Antibody Fv design against an allene oxide cyclase barrel-like protein

The target was an allene oxide cyclase barrel-like domain-containing protein from Actinomycetes, possibly a single domain of it: MLELRMIEKTTKIHMNMEVDPRHVPVGWVALYFDDLYDESGTELIGKAYGVNHAIGERKSDGHMIQYVTEQFHLEDGSLCAEGPMDRQAVIAQEWVQIPVKGTAGIYLGMSGLWSWRLIDLTDPLIPLVSNIKLGP

The starting binder was an antibody Fv: VH: QVQLQESGPGLVKPSETLSLTCAVSGYSISSDNYWGWIRQPPGKGLEWIGSISYSGSTYYNPSLKSRVTISVDTSKNQFSLKLSSVTAADTAVYYCAGLAGLKFVFFNWGQGTLVTVSS VL: QSVLTQPPSVSAAPGQKVTISCSGSSSKIGDLEISWYQQLPGTAPKKLIYDNSRRASGIPDRFSGSKSGTSATLGITGLQTGDEADYYCGTEDDKDGWVFGGGTKLEIK

Predicted starting complex, target first:
Amino acid sequence: MLELRMIEKTTKIHMNMEVDPRHVPVGWVALYFDDLYDESGTELIGKAYGVNHAIGERKSDGHMIQYVTEQFHLEDGSLCAEGPMDRQAVIAQEWVQIPVKGTAGIYLGMSGLWSWRLIDLTDPLIPLVSNIKLGP
Amino acid sequence: QVQLQESGPGLVKPSETLSLTCAVSGYSISSDNYWGWIRQPPGKGLEWIGSISYSGSTYYNPSLKSRVTISVDTSKNQFSLKLSSVTAADTAVYYCAGLAGLKFVFFNWGQGTLVTVSS
Amino acid sequence: QSVLTQPPSVSAAPGQKVTISCSGSSSKIGDLEISWYQQLPGTAPKKLIYDNSRRASGIPDRFSGSKSGTSATLGITGLQTGDEADYYCGTEDDKDGWVFGGGTKLEIK
């Protein structure tokens, strides 16, 4: 079992349309670039980039469901996570869990979960706690 | 840290154009969020002047709209305010600020700069 | 026409509690997210409360916010002399853009 404990901060984001982030429409896409820091949030240890896509409202509660794909690039290898997520849970700063697998380096052949949550919704760098647990 | 700093003349003559620039450091103004101008006449409350989105769209206070232009210079990571045809009523402390896109709160404010309109 | 009404001032002794109201038309307040800002003397405003009730990072829990019907309320308990400031509510209205309340001066006596 391998564990990565990181802080992510967004350095750049591109969107296909301007939206009210409280009420994003189906078809909204955000491409983002993050710096990866160690658990203290001070030492740069890698980079990530990803895409969020608003894909549809869940019928049971009307919550917008997004699909996320994020690639993690660290000195000792790389990983890719993707899966659906509930936008309302994200902005409520709840923990989100997304499947992840190693794609290169020491992580190759491993899989597990990427668990994350937003730290401060008012910070323009969109900081999040980002934990990855991997196993064979 | 994201920091905002206003600059521009502190004295403007009546009927001329008030022109201010806000330099943003620690974040790209074209990435996301909105960037705005708020003023406060001495001893009075806050008045939103206008904002510019990360995509370049502008939003203006209806009471000022005919006199206001807000623009962005992405190469300098700055945004600007022009307020035309000023009078003594436009004397105020002018703040630039960032507006958080996720939760619609002015997350960082500049220190403010007093602009006096006087002959 | 977009107006957020706040009392011009409130006062209380150190250690006490105050509330500051922010009222608007039912259609504006009921559908909109309210934020609160603290402006200490001689300084720029700073974020205090957002999304009606969430505290900004670093704000102590003796500051609270709520919204009900056409009114929003900022509550401050355990008052300290350093809380003496002007307090503004604000919201974004899709018709008029950003609107701030007139401000409330908190005096600690």
């Amino acid at each position: 079992m391998l564990e990565l404990r990181m802080i992510e901060k967004t350095t750049k984001i591109h969107m296909n349309m301007e939206v009210d982030p409280r009420h994003v429409p189906v078809g909204w896409v955000a491409l983002y670039f993050d710096d990866l820091y160690d658990e203290s949030g001070t030492e740069l240890i890698g980079k990530a980039y990803g895409v969020n896509h608003a894909i549809g409202e869940r019928k049971s509660d009307g919550h917008m469901i997004q699909y996320v794909t994020e690639q993690f690039h660290l000195e000792d290898g790389s990983l890719c996570a993707e899966g659906p997520m509930d936008r309302q849970a994200v902005i409520a700063q709840e923990w989100v869990q997304i499947p992840v697998k190693g794609t290169a380096g020491i992580y190759l052949g491993m899989s597990g979960l990427w668990s994350w949550r937003l730290i401060d919704l008012t910070d323009p760098l969109i900081p999040l706690v980002s934990n990855i647990k991997l196993g064979p | 840290q994201v920091q905002l700093q206003e600059s521009g003349p502190g004295l403007v003559k009546p009927s001329e154009t008030l022109s201010l620039t806000c330099a943003v450091s620690g974040y790209s103004i074209s990435s996301d969020n909105y960037w705005g101008w708020i003023r406060q006449p001495p001893g009075k409350g806050l008045e939103w002047i206008g904002s510019i989105s990360y995509s370049g769209s502008t939003y203006y206070n209806p009471s000022l709209k005919s006199r206001v232009t807000i623009s962005v210079d992405t190469s300098k990571n700055q945004f600007s305010l022009k307020l035309s045809s000023v009078t003594a009523a436009d004397t105020a402390v002018y703040y630039c600020a960032g507006l958080a896109g996720l939760k619609f709160v002015f997350f960082n404010w500049g220190q403010g700069t007093l602009v006096t309109v006087s002959s | 026409q977009s107006v957020l009404t706040q009392p011009p001032s409130v006062s209380a002794a150190p250690g006490q509690k105050v509330t500051i109201s922010c009222s608007g038309s039912s259609s504006k307040i009921g559908d909109l997210e309210i934020s609160w800002y603290q402006q200490l003397p001689g300084t720029a405003p700073k974020k205090l409360i957002y999304d009606n009730s969430r505290r900004a990072s670093g704000i102590p829990d003796r500051f609270s916010g709520s919204k009900s019907g056409t009114s929003a309320t900022l509550g401050i308990t355990g008052l300290q002399t350093g809380d003496e400031a002007d307090y503004y509510c604000g919201t974004e209205d899709d018709k008029d853009g950003w609107v701030f309340g007139g401000g409330t001066k908190l005096e600690i006596k």

Binder residues carry H: for the heavy chain or L: for the light chain, and target residues have no prefix. Numbering is sequential along each chain. All structures were computed, and every outcome reflects a prediction model's assessment of the interface, with nothing measured.

The site spanned a strand from Thr11 to Met15, a loop containing Glu18, Asp20, Pro21 and Arg22, a helical patch around Ile91, and a second loop from Asp120 to Leu125. Initially, CDR-H1 lay against Ile13, while serines and tyrosines from CDR-H1 and CDR-H2 hydrogen-bonded to Glu18. CDR-H3 bridged the two loops, and the light chain reached Arg22, Ile91, Gln93, Asp120 and Thr122.

1. H:Y34K/L102G/F107I sent computed binding far below that of the starting design, the first incumbent. H:Tyr34 in CDR-H1 had hydrogen-bonded to Glu18. In CDR-H3, H:Leu102 had grazed Pro21 and Leu121, and H:Phe107 had rested on Thr122 and Pro124. The variant could not be placed reliably, so lost nonpolar bulk in CDR-H3 was only a possible cause.

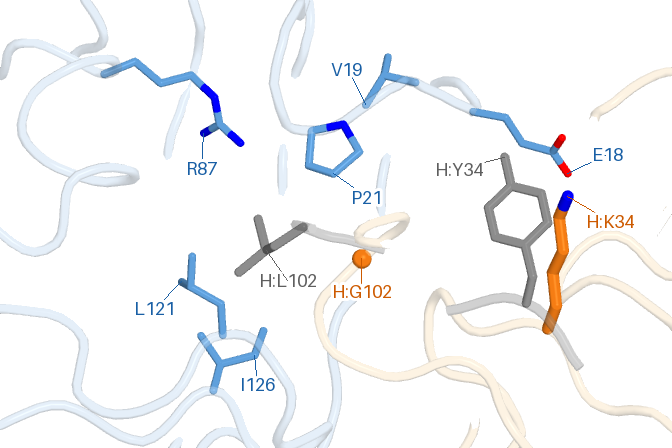
H:L102G and H:Y34K, with old side chains in gray, new ones in orange, and target residues including Glu18, Pro21 and Leu121 in blue. These views use one predicted model apiece and draw its polar contacts as dashes; a bond that most other predictions lack is treated as absent in the text.

2. H:V105T/L:E33R was strongly disfavored by the calculation. H:Val105 in CDR-H3 had packed against Thr122, and L:Glu33 in CDR-L1 had just reached Arg22. No dependable structure emerged, although arginine near Arg22 could have caused repulsion, and threonine made a packing side chain more polar.

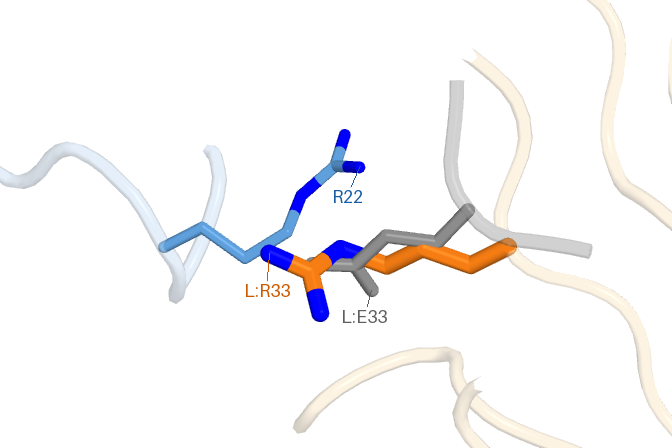
L:E33R beside target Arg22.

3. H:Y27F/S31G with L:Y50D was expected to be a much weaker binder. In CDR-H1, H:Tyr27 had contacted Pro124 and Leu125 and hydrogen-bonded to the Pro124 backbone, while H:Ser31 had bonded to the Ile13 backbone. Framework residue L:Tyr50 had leaned on Thr122. The changes removed both bonding hydroxyls and traded a ring for a charge, but the resulting contacts were uncertain.

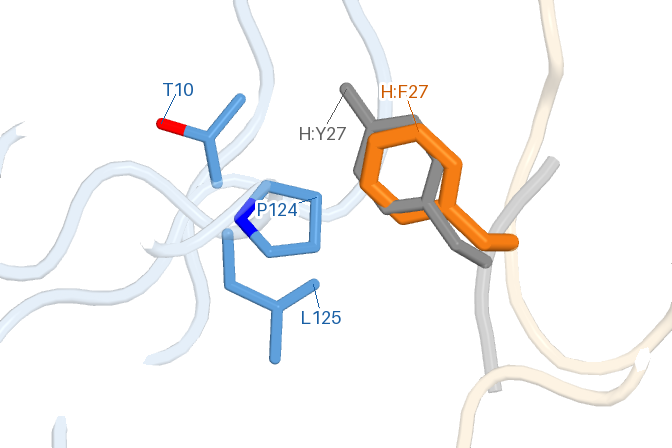
H:Y27F with target Thr10, Pro124 and Leu125.

4. H:S31D/G101A/F107L was far inferior by the score. It replaced the serine bonded to Ile13, a CDR-H3 glycine at the edge of Pro21, and the ring over Thr122 and Pro124. Leucine lacks phenylalanine's flat face, which may have mattered against proline, but without a trustworthy pose no single change could be blamed.

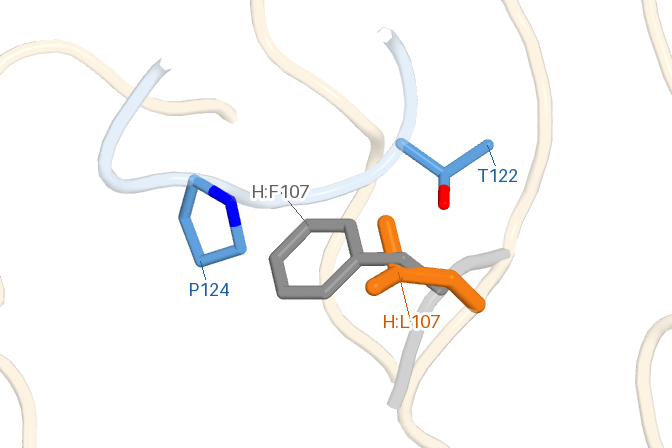
H:F107L with target Thr122 and Pro124.

5. With H:F107W/L:R54W, computed binding went down sharply. L:Arg54 in CDR-L2 had hydrogen-bonded to Gln93 and the Ile91 backbone, an arrangement tryptophan would struggle to copy. H:Trp107 kept an aromatic ring but needed more room than the phenylalanine on Thr122 and Pro124. The modelled complex was too uncertain to separate these explanations.

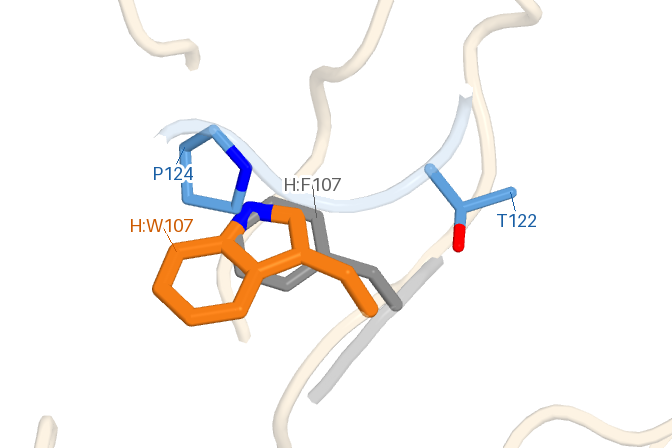
H:F107W beside target Thr122 and Pro124.

6. The calculation disfavored H:Y34K/L102Y with L:Y50M. The tyrosines contacting Glu18 and Thr122 were both removed, and a bulky ring replaced the lightly engaged H:Leu102. Crowding near Pro21 and Leu121 or poorer packing at Thr122 was plausible, though the binder's position remained unresolved.

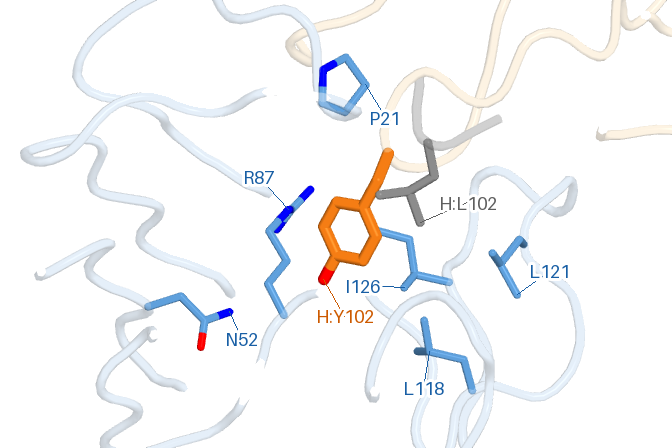
H:L102Y, laid onto the earlier design's pose, among target residues including Pro21, Arg87, Leu121 and Ile126.

7. H:Y27F/Y59K/F104E was inferior to the incumbent by the score. It removed the H:Tyr27 hydroxyl, the CDR-H2 tyrosine at position 59 that bonded to Glu18, and the CDR-H3 ring lying on Pro21 and Arg22. The new charges looked complementary to Glu18 and Arg22, but no reliable structure showed either pair forming.

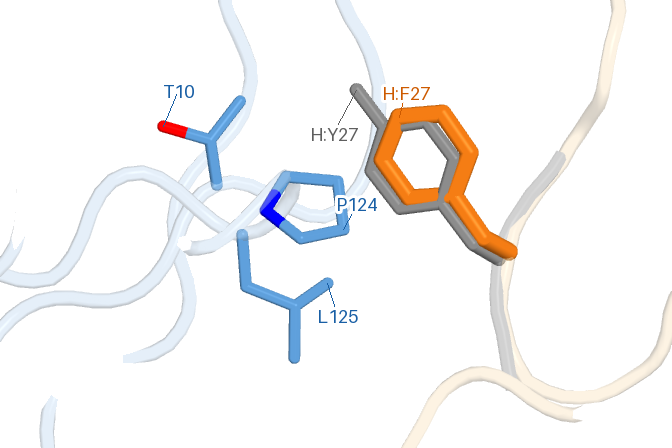
H:Y27F near target Thr10, Pro124 and Leu125.

8. H:S31K/F104Q/F107Y lowered computed binding. H:Lys31 packed against Ile13 and shifted the backbone hydrogen bond to Thr11. H:Gln104 only brushed Pro21, and H:Tyr107 kept Pro124 but lost Thr122. CDR-H3 gained contacts with Leu121, and L:Lys47 formed a salt bridge with Asp120. However, H:Val2 left Pro124, and H:Tyr34 and H:Ser57 stopped bonding to Glu18. The losses apparently outweighed the gains.

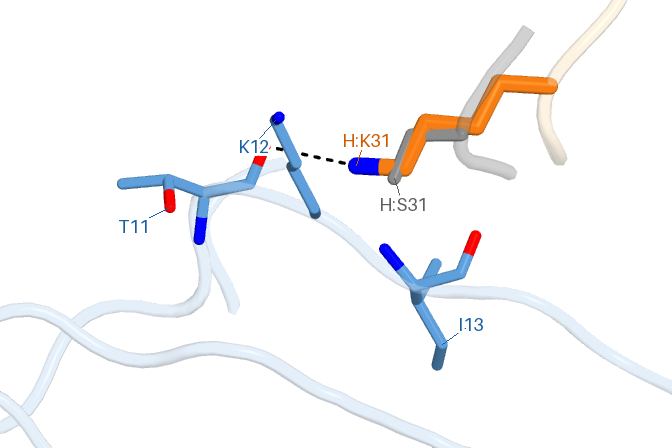
H:S31K with target Thr11, Lys12 and Ile13.

9. H:D32V/A100Y with L:R54I was heavily disfavored by the calculation. H:Asp32 in CDR-H1 had touched Ile13, and the small H:Ala100 in CDR-H3 had sat against Thr122, where tyrosine may not have fitted. Isoleucine's side chain could not supply the hydrogen bonds of L:Arg54. Neither explanation could be checked against a credible pose.

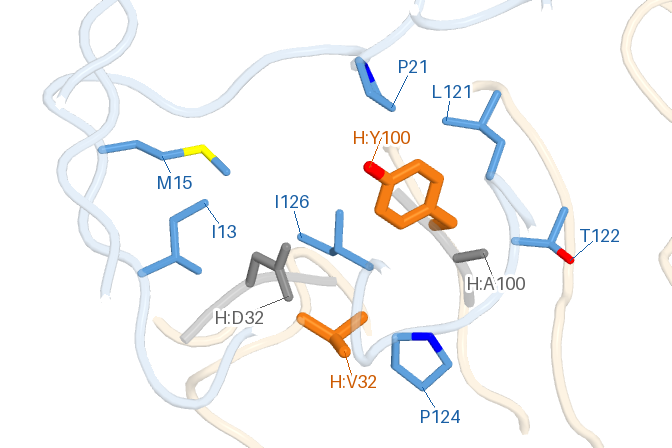
H:A100Y and H:D32V with target residues including Ile13, Met15, Thr122 and Pro124.

10. H:Y27D/L102R/F104G was expected to bind far more weakly. It stripped aromatic packing from both target loops, at Pro124 and Leu125 and at Pro21 and Arg22. It also put a positive charge where H:Leu102 had approached Arg87 and several nonpolar residues. Any of these could have hurt, and the new contacts could not be established.

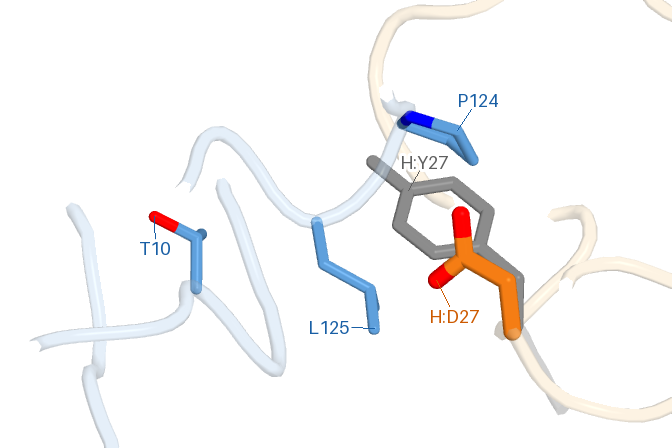
H:Y27D, laid onto the earlier design's pose, with target Thr10, Pro124 and Leu125.

11. Computed binding fell steeply with H:S30G/L:R54Y. H:Ser30 in CDR-H1 had made only glancing contact with Ile13, so losing the L:Arg54 bonds to Ile91 and Gln93 seemed the likelier cause, consistent with rounds 5 and 9. The placement was again uncertain, and glycine might also have loosened CDR-H1.

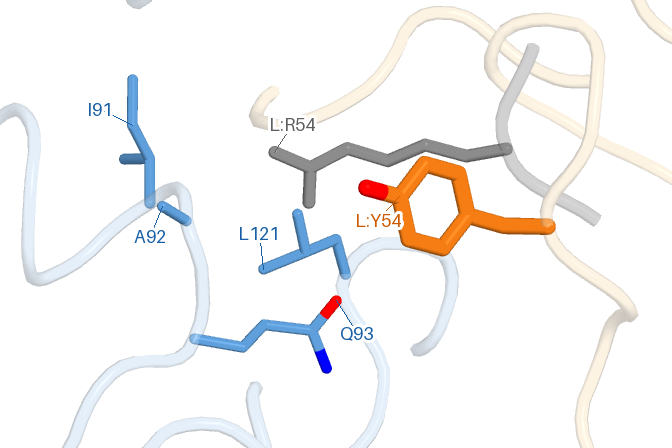
L:R54Y with target Ile91, Ala92, Gln93 and Leu121.

12. H:Y59K/F107N with L:E33D came out inferior by the score. A hydrogen-bond partner of Glu18 was replaced, the ring on Thr122 and Pro124 became a small amide, and the acid near Arg22 was shortened. Lost packing was a reasonable suspicion, but the model offered no firm geometry.

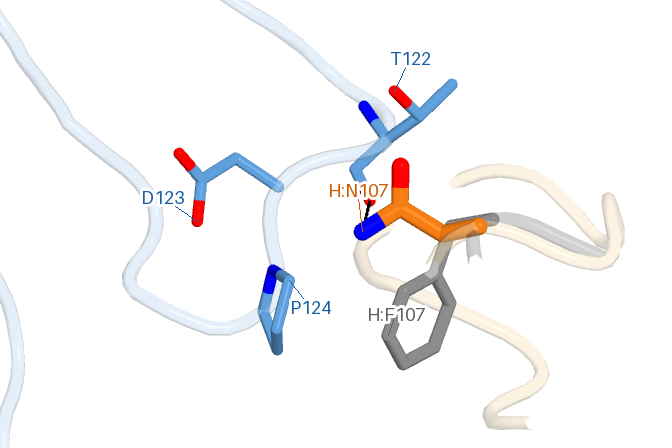
H:F107N with target Thr122, Asp123 and Pro124.

13. H:S31D/F104H raised computed binding and became the incumbent. Where serine had bonded to the Ile13 backbone, H:Asp31 packed against Lys12 and Ile13 and formed a salt bridge with Lys12. H:His104 kept the packing with Pro21 but not with Arg22. H:Asp32 gained packing against Met15, as did H:Tyr34 against Glu18, while H:Tyr27 lost its hydrogen bond and L:Asp94 came near the like-charged Asp20. The salt bridge plausibly helped, although H:S31D had not rescued its companions in round 4.

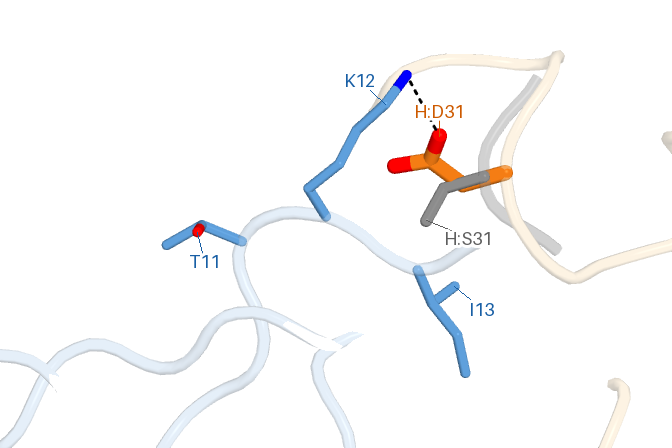
H:S31D with target Thr11, Lys12 and Ile13.

14. H:Y27F/L:Y50H was disfavored by the calculation relative to the new incumbent. H:Phe27 covered Pro124 and Leu125 as tyrosine had. L:Tyr50 had by now reached both Leu121 and Thr122, whereas the smaller, more polar histidine held only Thr122. That suggested a cost on the light chain, though the changes were not tested separately.

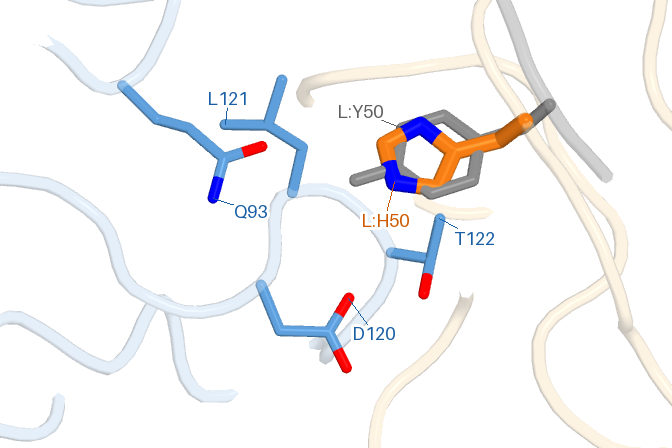
L:Y50H with target Gln93, Asp120, Leu121 and Thr122.

15. H:S57R/G101S with L:D96G was superior by the score and was carried forward. In CDR-H2, H:Arg57 only skimmed Glu18, to which serine had hydrogen-bonded. H:Ser101 stayed at the margin of Pro21, and position 96 in CDR-L3 had no steady contact before or after. These local contacts did not explain the gain, which may have been indirect: H:Asp31 bonded to the Ile13 backbone, H:Leu102 reached Ile91, and L:Glu33 formed a salt bridge with Arg22. Packing was lost between H:Tyr34 and Glu18, H:Leu102 and Ile126, and H:His104 and Pro21.

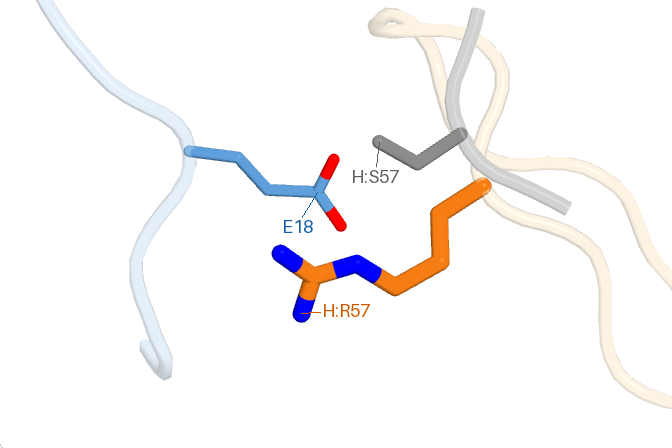
H:S57R beside target Glu18.

16. H:Y34K/L102I/K103M was expected to be a stronger binder and replaced the incumbent. H:Ile102 retained leucine's contacts with Pro21, Ile91 and Leu121, and added packing against Arg22 and a hydrogen bond to it from its own backbone. H:Met103 lay on Leu121 as lysine had, offering that nonpolar residue an uncharged partner. H:Lys34 made no steady contact, but the tyrosine had already become marginal, perhaps making it easier to spare than in rounds 1 and 6. Elsewhere, H:Arg57 formed a salt bridge with Glu18, H:Ser101 settled against Pro21, and H:His104 bonded to Asp20. The bonds from H:Asp31 to Ile13, L:Glu33 to Arg22 and L:Lys47 to Thr122 disappeared. A better-seated CDR-H3 was a likely explanation, with no single change isolated.

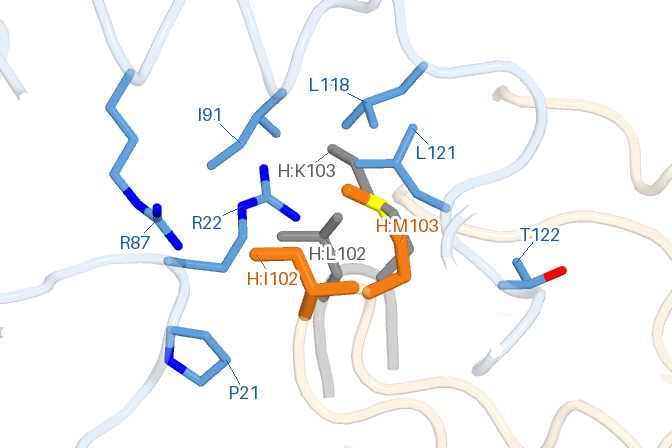
H:L102I and H:K103M with target residues including Pro21, Arg22, Ile91 and Leu121.

17. H:Y27F/D31E/I102T drove computed binding far down. H:Phe27 kept the Pro124 contact. H:Glu31 still touched Lys12 but, despite its unchanged charge, lost the salt bridge and the Ile13 packing. The smaller, polar H:Thr102 merely grazed Pro21, Arg87 and Ile91. H:His104 traded Asp20 for Pro21 and Arg22, while H:Ala100 and H:Ser101 lost their packing. Side-chain length at 31 and nonpolar bulk at 102 both appeared to matter.

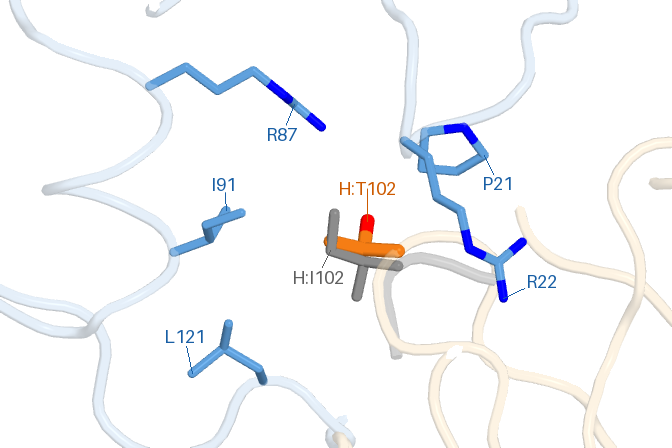
H:I102T with target Pro21, Arg22, Arg87, Ile91 and Leu121.

The best design came from round 16 and combined H:S31D/Y34K/S57R/G101S/L102I/K103M/F104H with L:D96G. It was far superior to the start by the score, and its interface was predicted with confidence.

Its sequence was: VH: QVQLQESGPGLVKPSETLSLTCAVSGYSISDDNKWGWIRQPPGKGLEWIGSISYSGRTYYNPSLKSRVTISVDTSKNQFSLKLSSVTAADTAVYYCAGLASIMHVFFNWGQGTLVTVSS VL: QSVLTQPPSVSAAPGQKVTISCSGSSSKIGDLEISWYQQLPGTAPKKLIYDNSRRASGIPDRFSGSKSGTSATLGITGLQTGDEADYYCGTEDDKGGWVFGGGTKLEIK

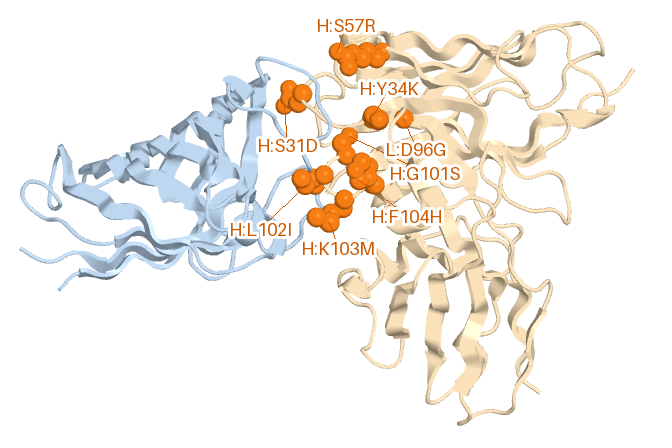
The final complex, with the target in pale blue, the binder in pale orange, and side chains that differ from the start as orange spheres.

The predictions favored a nonpolar CDR-H3 center with polar contacts around it. H:Ile102 linked Pro21, Arg22, Ile91 and Leu121. H:Met103, the small H:Ala100, H:Val105 and the rings of H:Phe107, H:Tyr27 and L:Tyr50 covered Leu121, Thr122 and Pro124. Around that center, the favored design paired H:Asp31 with Lys12, H:Ser53, H:Ser55 and H:Arg57 with Glu18, H:His104 with Asp20, and L:Asp51 with Arg22. L:Arg54 kept its hydrogen bonds to Ile91 and Gln93 despite lying near the like-charged Arg22.

Every variant that replaced H:Tyr27, H:Phe107, L:Tyr50 or L:Arg54 was disfavored, even when the substitution was conservative. So were those with glycine, tyrosine, arginine or threonine at H:102, or with glycine, lysine or glutamate at H:31. Because changes always came in groups, these were patterns and not proven individual effects. On that evidence, the predictions favored keeping those rings and the arginine, a short acid opposite Lys12, and a branched nonpolar side chain between the two target loops.